# Reading the mutations of a minibinder against a GIY-YIG protein

The target is a GIY-YIG domain-containing protein from Pseudomonadota.

Target sequence: MSSWYVYIVRCADHSLYTGIAKSVDLRVAQHNDGGRTAARYTRSRGPVRLVYQERFDSRSAAARREASIKRLNKASKERLVMGAGAGGCRE

Starting binder sequence: SQEERDLKIISGQMKTFKARYADFKAAIAGPATKKRLAQAIQVVEDEKNDLYELISELNASTSPAKRKDLRKRIRDAVPDLIDLMAYVARQ

The two are predicted to dock like this:
């Protein structure tokens, strides 16, 4: 697998969590595990659902995008999630 | 210095990672387990390879800004990969 993804999940408390992964499906399943293997942020805010995904040819490109998204204010991040509906799950 | 503190933390994290990776390899050693979890195991191996590439990149970089970014990425990546290994191993 040569692709890396930036993804955003919606948590049960309506907050957004941004990450990168080689497999978004596996990472979302891990977030929803509810045990010690769930990410610390999402462990108490589960279940989560995938709301945004964007494919990159390299981890460095995905990481730069992740950092950019994390700097957005809440309104801009919500627009990204909503406005990219048709393209939000790129592979 | 901040870099010396970060490198000490990373060294400890990598010691832990290597122990957890050995546990992971033992847990998934069975042929049936390897077949059943093949894709998830490959994701772990790909993320492990990426982690070592980050470390190699840090060792080769002389830019203070790039070195700081790489140290942050490594510090974030190690615990996440440890948690992923634990998750996959109990599937």
């Amino acid at each position: 697998m040569s692709s890396w993804y930036v993804y955003i999940v919606r948590c049960a408390d309506h907050s957004l969590y941004t990450g990168i992964a080689k497999s978004v499906d596996l990472r979302v399943a891990q977030h929803n595990d509810g045990g010690r293997t769930a990410a610390r942020y999402t462990r108490s805010r589960g279940p989560v659902r995938l709301v945004y995904q964007e494919r990159f040819d390299s981890r460095s490109a995905a990481a730069r995008r992740e950092a950019s998204i994390k700097r957005l204010n809440k309104a801009s991040k919500e627009r990204l999630v909503m406005g990219a509906g048709a393209g939000g799950c790129r592979e | 210095s901040q870099e010396e503190r970060d490198l000490k933390i990373i060294s400890g994290q990598m010691k832990t990672f290597k122990a957890r990776y050995a546990d992971f390899k033992a847990a998934i050693a069975g042929p049936a387990t390897k077949k059943r979890l093949a894709q998830a195991i490959q994701v772990v191996e790909d993320e492990k390879n990426d982690l070592y590439e980050l470390i190699s990149e840090l060792n080769a970089s002389t830019s203070p800004a790039k070195r700081k970014d790489l140290r942050k990425r490594i510090r974030d990546a190690v615990p996440d990969l440890i948690d992923l290994m634990a998750y996959v191993a109990r599937q």

All the structures and binding effects described here come from computation, and none from measurement.

## 1. A40S, D80Y, D83L and R90K

The binder's Ala40 rests on target Leu26, Asp80 grazes target Arg27, Asp83 lies against target Thr37, and Arg90 forms a salt bridge with target Asp33. What happens with A40S, D80Y, D83L and R90K together?

Prediction: The complex is strongly destabilized, and the starting design remains the incumbent, the best so far. The variant cannot be placed reliably on the target, so no contacts explain the loss.

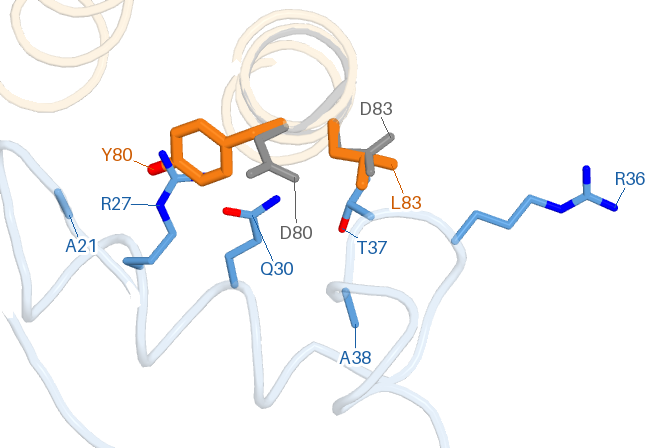
D80Y and D83L, overlaid on the starting pose near target Arg27, Gln30 and Thr37, with old side chains gray, new ones orange and target residues blue. The close-ups each come from a single predicted structure, whose polar contacts are dashed; the text follows the consensus of the predictions, so the two can differ.

## 2. Q39K, E57Q, I74L and D83N

Binder Gln39, Glu57 and Ile74 have no lasting contact with the target, while Asp83, on helix 3, meets target Thr37. Can Q39K, E57Q, I74L and D83N make a difference?

Prediction: They stabilize the complex, and this variant becomes the incumbent. Asn83 still meets target Thr37, and the others stay out of contact. Removing a charge at the interface may help, but this variant cannot apportion the credit.

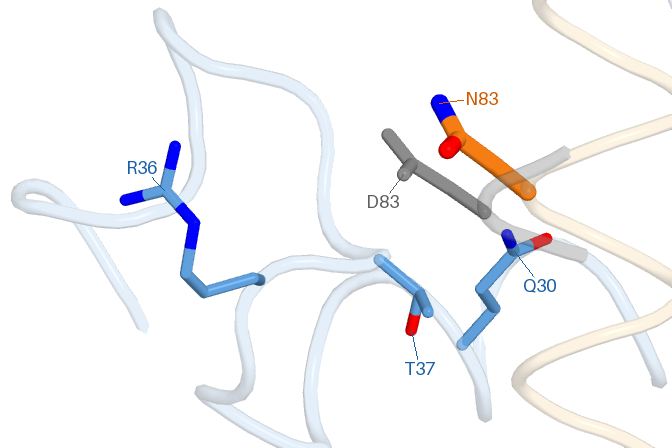
D83N beside target Gln30, Arg36 and Thr37.

## 3. R73Q, V78I and N83D

Along binder helix 3, Arg73 leans on target Ser60, Val78 has no regular target partner, and Asn83 touches target Thr37. What follows from R73Q, V78I and the reversal N83D?

Prediction: The complex is greatly stabilized, and all three mutations are carried forward. Gln73 hydrogen-bonds to target Arg59 and Ser60, Asp83 adds a backbone hydrogen bond with target Gln30, and Ile78 stays clear. Elsewhere, binder Asp50 gains bonds to target Ser2 and Lys22. A neutral amide plausibly suits the neighborhood of target Arg59 better than another positive charge, though R73Q is not tested alone.

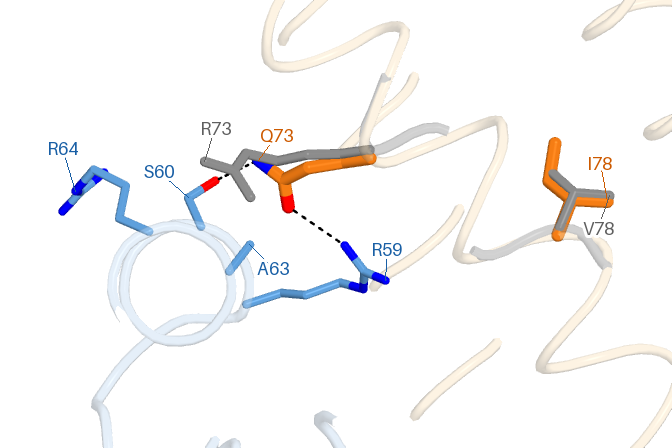
R73Q and V78I, with target Arg59, Ser60, Ala63 and Arg64.

## 4. L54V, Q73A, Y87F and R90M

Binder Leu54 brushes target Arg59 and Ser60, the partners of binder Gln73. Tyr87 spreads over target Leu26, Ala29, Gln30, Asp33 and Thr37, and Arg90 pairs with that aspartate. How do L54V, Q73A, Y87F and R90M fare?

Prediction: They destabilize the complex severely. Phe87 covers the same patch, but Val54 loses touch, Ala73 has only a backbone hydrogen bond with target Arg59, and Met90 forms no salt bridge. The lost polar bonds are a likely cause.

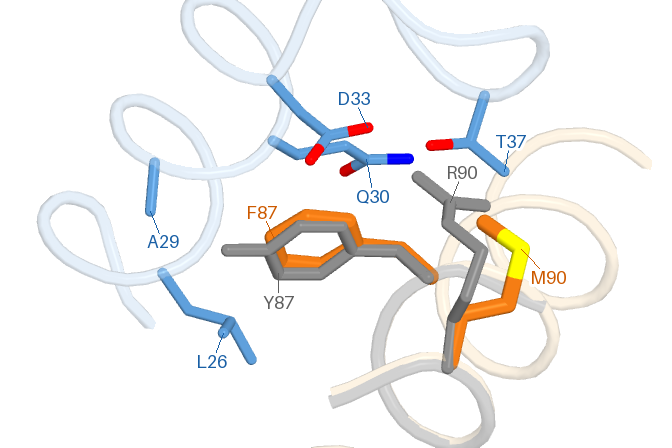
Y87F and R90M against target Leu26, Gln30, Asp33 and Thr37.

## 5. Q73K, Y87L, V88L and Q91K

In the incumbent, Gln73 bonds to target Arg59 and Ser60, Tyr87 covers its patch, and Val88 and Gln91 skim target Leu26 and Asp33, respectively. What do Q73K, Y87L, V88L and Q91K do?

Prediction: A large destabilization follows, with no dependable pose to inspect. A positive charge near target Arg59 and the missing ring at binder position 87 are both suspects.

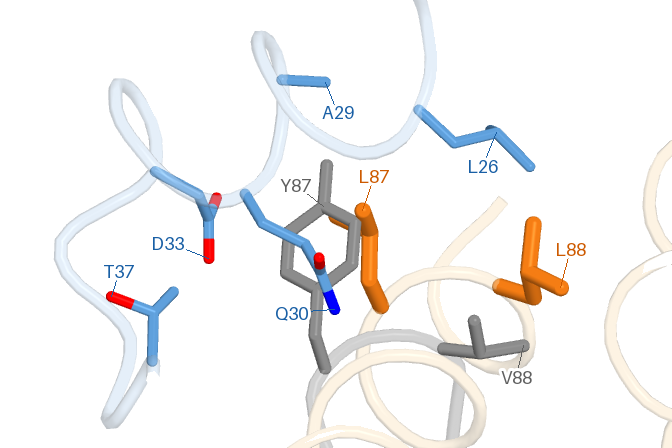
Y87L and V88L, with target Leu26, Ala29, Gln30, Asp33 and Thr37.

## 6. D50A

On binder helix 2, Asp50 hydrogen-bonds to target Ser2 and Trp4 and forms a salt bridge with target Lys22. What does D50A alone change?

Prediction: It destabilizes the complex. Ala50 rests against target Trp4, but a methyl group can neither accept hydrogen bonds nor pair with a charge. New backbone hydrogen bonds involving binder Glu47 and Asp80 apparently fail to compensate.

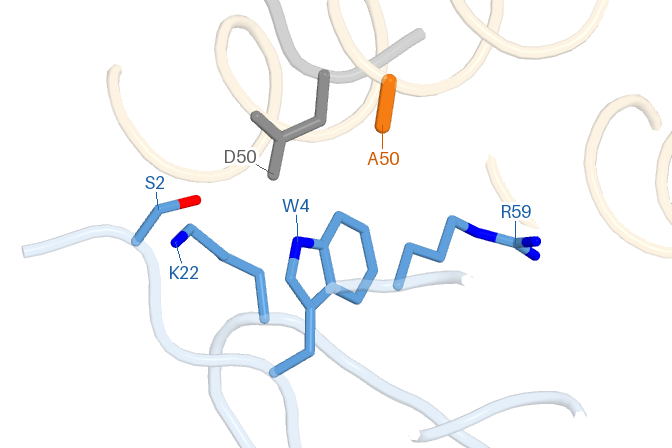
D50A among target Ser2, Trp4, Lys22 and Arg59.

## 7. D50H, D76R and R90K

Binder Asp50 engages target Ser2, Trp4 and Lys22, Asp76 just reaches target Arg59, and Arg90 pairs with target Asp33. Where do D50H, D76R and R90K lead?

Prediction: The complex is heavily destabilized. Lys90 preserves its salt bridge, but His50 holds only target Trp4. Arg76 bonds to the target's Thr18 backbone and Glu66, yet sits near the like charge of target Lys70, and binder Gln73 lets go of target Ser60. Repulsion and lost bonds probably outweigh the gains.

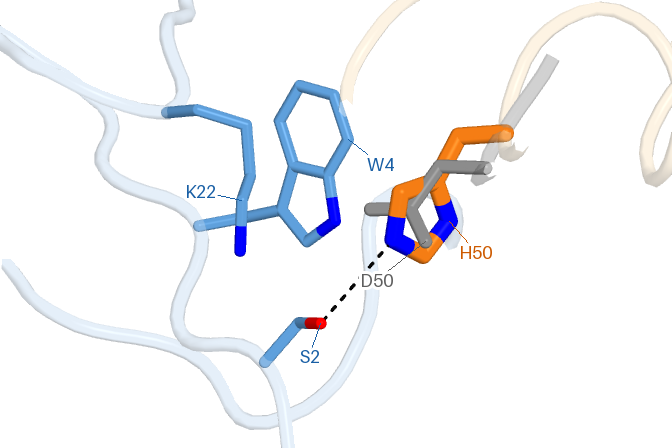
D50H beside target Ser2, Trp4 and Lys22.

## 8. D50G

Take binder Asp50 again, with its bonds to target Ser2, Trp4 and Lys22. What if D50G removes the side chain altogether?

Prediction: This mutation destabilizes the complex. Gly50 makes only glancing contact with target Trp4 and Arg59. Glycine can weaken a helix, but helix-friendly alanine also loses here, so the missing carboxylate is the simpler explanation.

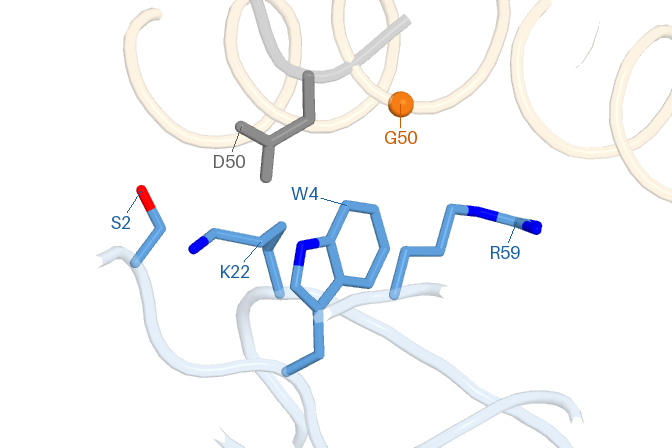
D50G, with target Ser2, Trp4, Lys22 and Arg59.

## 9. D46W

One helical turn away, binder Asp46 lies against target Lys22. How does the complex respond to the bulky ring of D46W?

Prediction: Stability is essentially unchanged, and the incumbent stays. Trp46 lies against the same lysine, which suggests that this position has room to spare and does not depend on its charge.

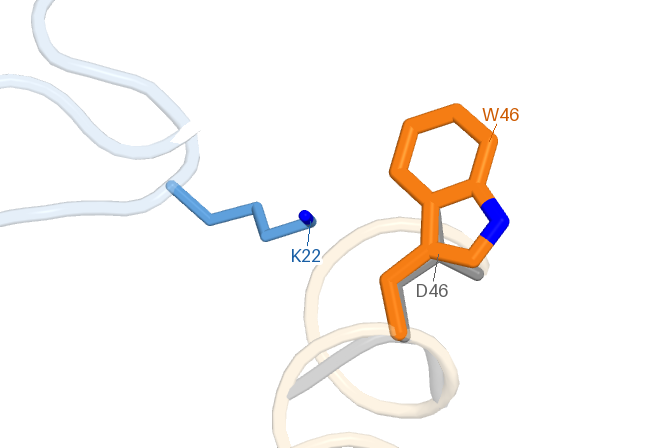
D46W next to target Lys22.

## 10. Y87W

Binder Tyr87 covers target Leu26, Ala29, Gln30 and Asp33 on a helix, plus Thr37 in a loop. Does the larger ring of Y87W matter?

Prediction: The complex is neither stabilized nor destabilized appreciably, so tyrosine is kept. Trp87 touches the same residues, while binder Glu47 loses its salt bridge to target Arg27. Either broad aromatic face seems to serve this patch.

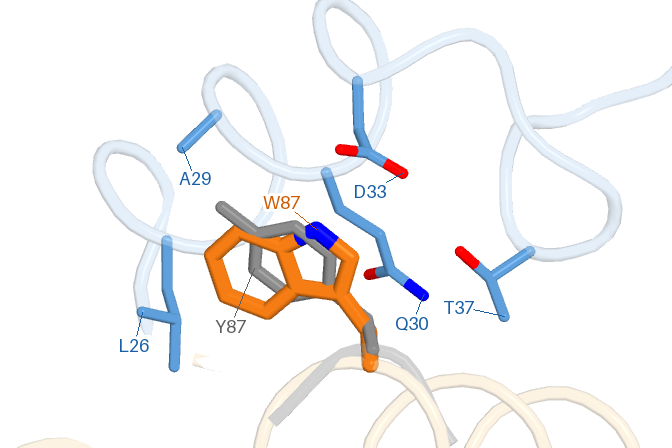
Y87W over target Leu26, Ala29, Gln30, Asp33 and Thr37.

## 11. D46S, D83S and Y87A

Binder Asp46 touches target Lys22, Asp83 meets target Gln30 and Thr37, and Tyr87 spans the patch around target Leu26. What comes of the smaller side chains in D46S, D83S and Y87A?

Prediction: Together they sharply destabilize the complex. Ser46 hydrogen-bonds to target Lys22, and Ser83 keeps the backbone bond with target Gln30 but leaves Thr37. Ala87 gives up target Leu26, Ala29 and Asp33, making the lost ring the likeliest cause.

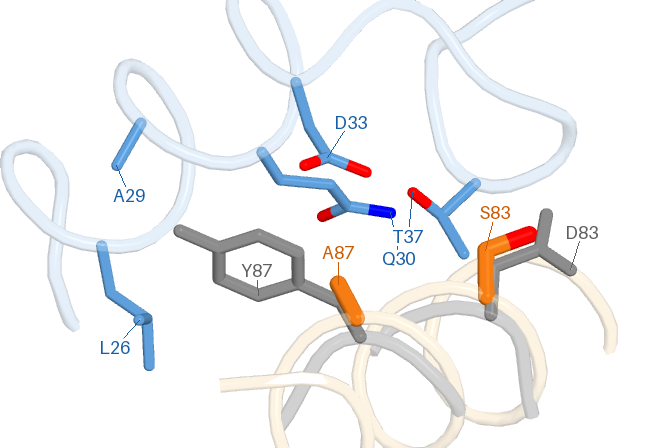
Y87A and D83S near target Leu26, Gln30, Asp33 and Thr37.

## 12. E47W, Y87S and Q91S

Binder Glu47 sits against target Trp4 and Lys22 and pairs with target Arg27. Tyr87 covers its patch, and Gln91 grazes target Asp33. What should we expect of E47W, Y87S and Q91S?

Prediction: The complex is greatly destabilized, and no trustworthy pose emerges. Losing the ring at binder position 87 would fit earlier results, though crowding at 47 could contribute.

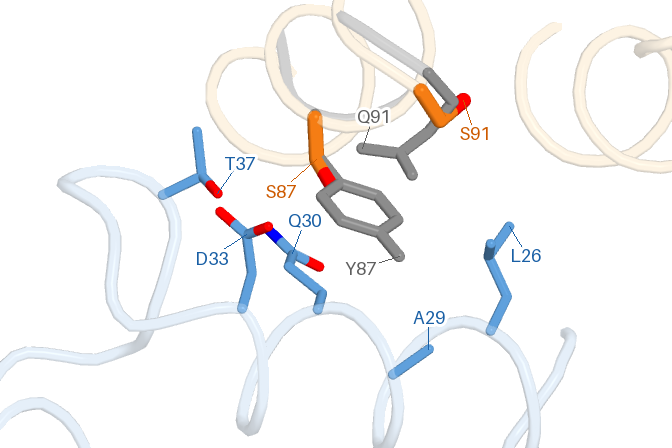
Y87S and Q91S, overlaid on the incumbent's pose near target Leu26, Gln30 and Asp33.

## 13. S11A, I78V, D83N and Y87W

Binder Ser11 and Ile78 have no persistent target contact, Asp83 meets target Gln30 and Thr37, and Tyr87 lies on the adjoining patch. How do S11A, I78V, D83N and Y87W add up?

Prediction: They leave stability about where it is, and none is kept. Trp87 covers the patch, Asn83 retains target Thr37 without the backbone bond, and binder Glu47 loses its salt bridge. Opposing effects may be cancelling.

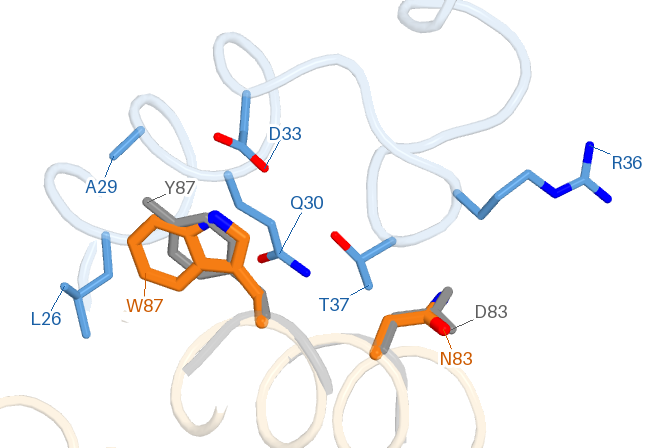
Y87W and D83N, with target Leu26, Gln30, Asp33 and Thr37.

## 14. V43T, L54Y and D83S

Binder Val43 rests on target Ser23 and Leu26, Leu54 brushes target Arg59 and Ser60, and Asp83 meets target Gln30 and Thr37. What do the hydroxyl-bearing replacements V43T, L54Y and D83S bring?

Prediction: Stability hardly moves, and the incumbent holds. Thr43 keeps valine's contacts, Tyr54 settles on target Arg59, and Ser83 hydrogen-bonds to target Gln30 and the Thr37 backbone. Target Ser60 trades its bond with binder Gln73 for one with binder Asp69, and binder Glu47 loses its salt bridge. Gains and losses appear to balance.

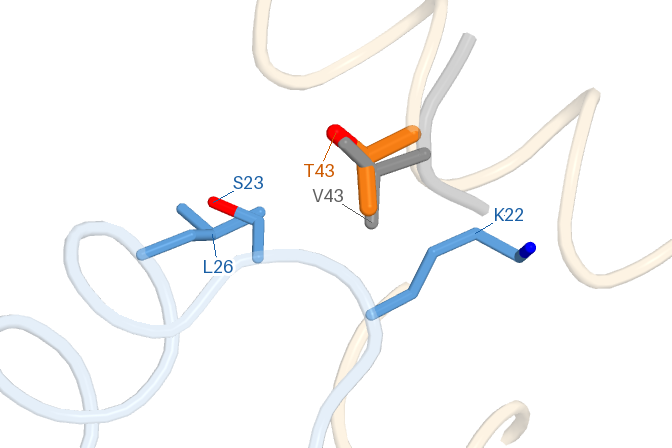
V43T beside target Lys22, Ser23 and Leu26.

## 15. D83N

Binder Asp83 touches target Thr37 and has a backbone hydrogen bond with target Gln30. What does D83N do on its own?

Prediction: It stabilizes the complex, giving a new incumbent. Asn83 keeps target Thr37, while the backbone bond and binder Glu47's salt bridge disappear, so the contacts do not explain the gain. The result does suggest that variant 3 improves despite N83D.

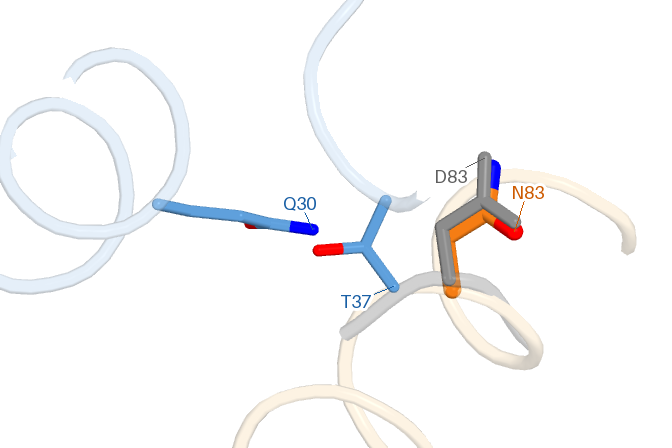
D83N with target Gln30 and Thr37.

## 16. E53Q, A77M and N83S

Binder Glu53 has no consistent target partner, Ala77 touches target Arg59, and Asn83 touches target Thr37. What is the effect of E53Q, A77M and N83S?

Prediction: The complex is about as stable as before, and the incumbent stands. Gln53 stays clear, Met77 reaches target Trp4 as well as Arg59, and Ser83 only skims target Gln30 and Thr37. Packing gained at one site may offset packing lost at the other.

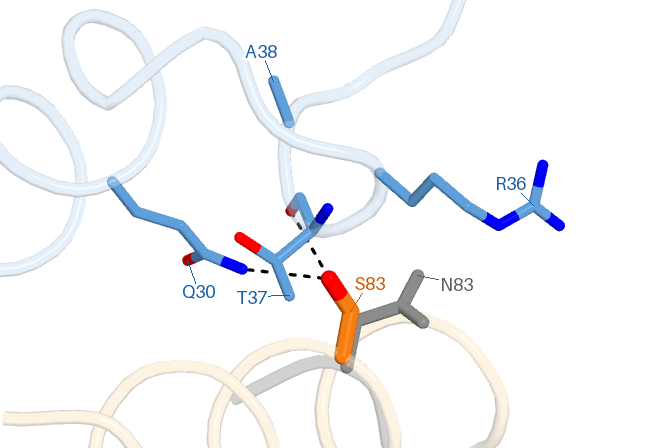
N83S near target Gln30, Arg36, Thr37 and Ala38.

## What does this target want?

The best design overall is variant 15. It carries Q39K, E57Q, R73Q, I74L, V78I and D83N, and is predicted to form a far more stable complex than the starting design.

Final binder sequence: SQEERDLKIISGQMKTFKARYADFKAAIAGPATKKRLAKAIQVVEDEKNDLYELISQLNASTSPAKRKDLRKQLRDAIPDLINLMAYVARQ

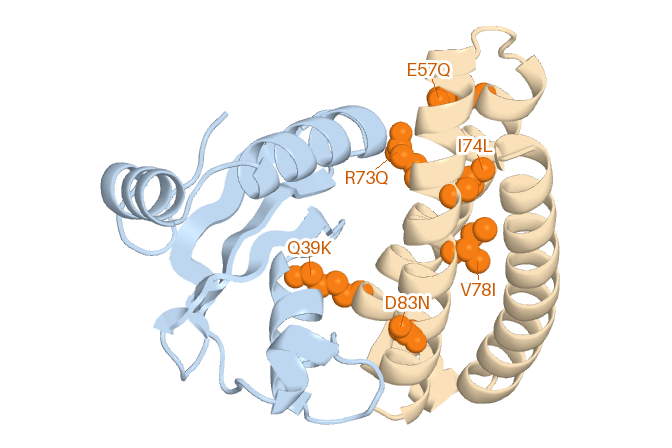
The final complex, with the target pale blue, the binder pale orange and side chains that differ from the start as orange spheres.

On binder helix 2, the predictions favor aspartate at 50, facing target Ser2, Trp4 and Lys22. On helix 3, they favor tyrosine or tryptophan at 87, over the patch around target Leu26, and asparagine over aspartate at 83. Single mutations support each of these choices.

With evidence only from combined mutations, they also favor glutamine at binder position 73, bonding to target Arg59 and Ser60, and a positive side chain at 90, opposite target Asp33. Binder Ala40, Val43 and Leu84 complete the modelled packing around target Leu26, while position 46 tolerates bulk.

The predictions argue against removing the binder's carboxylate at 50 and, less directly, against losing the ring at 87 or placing positive charges near target Arg59 and Lys70.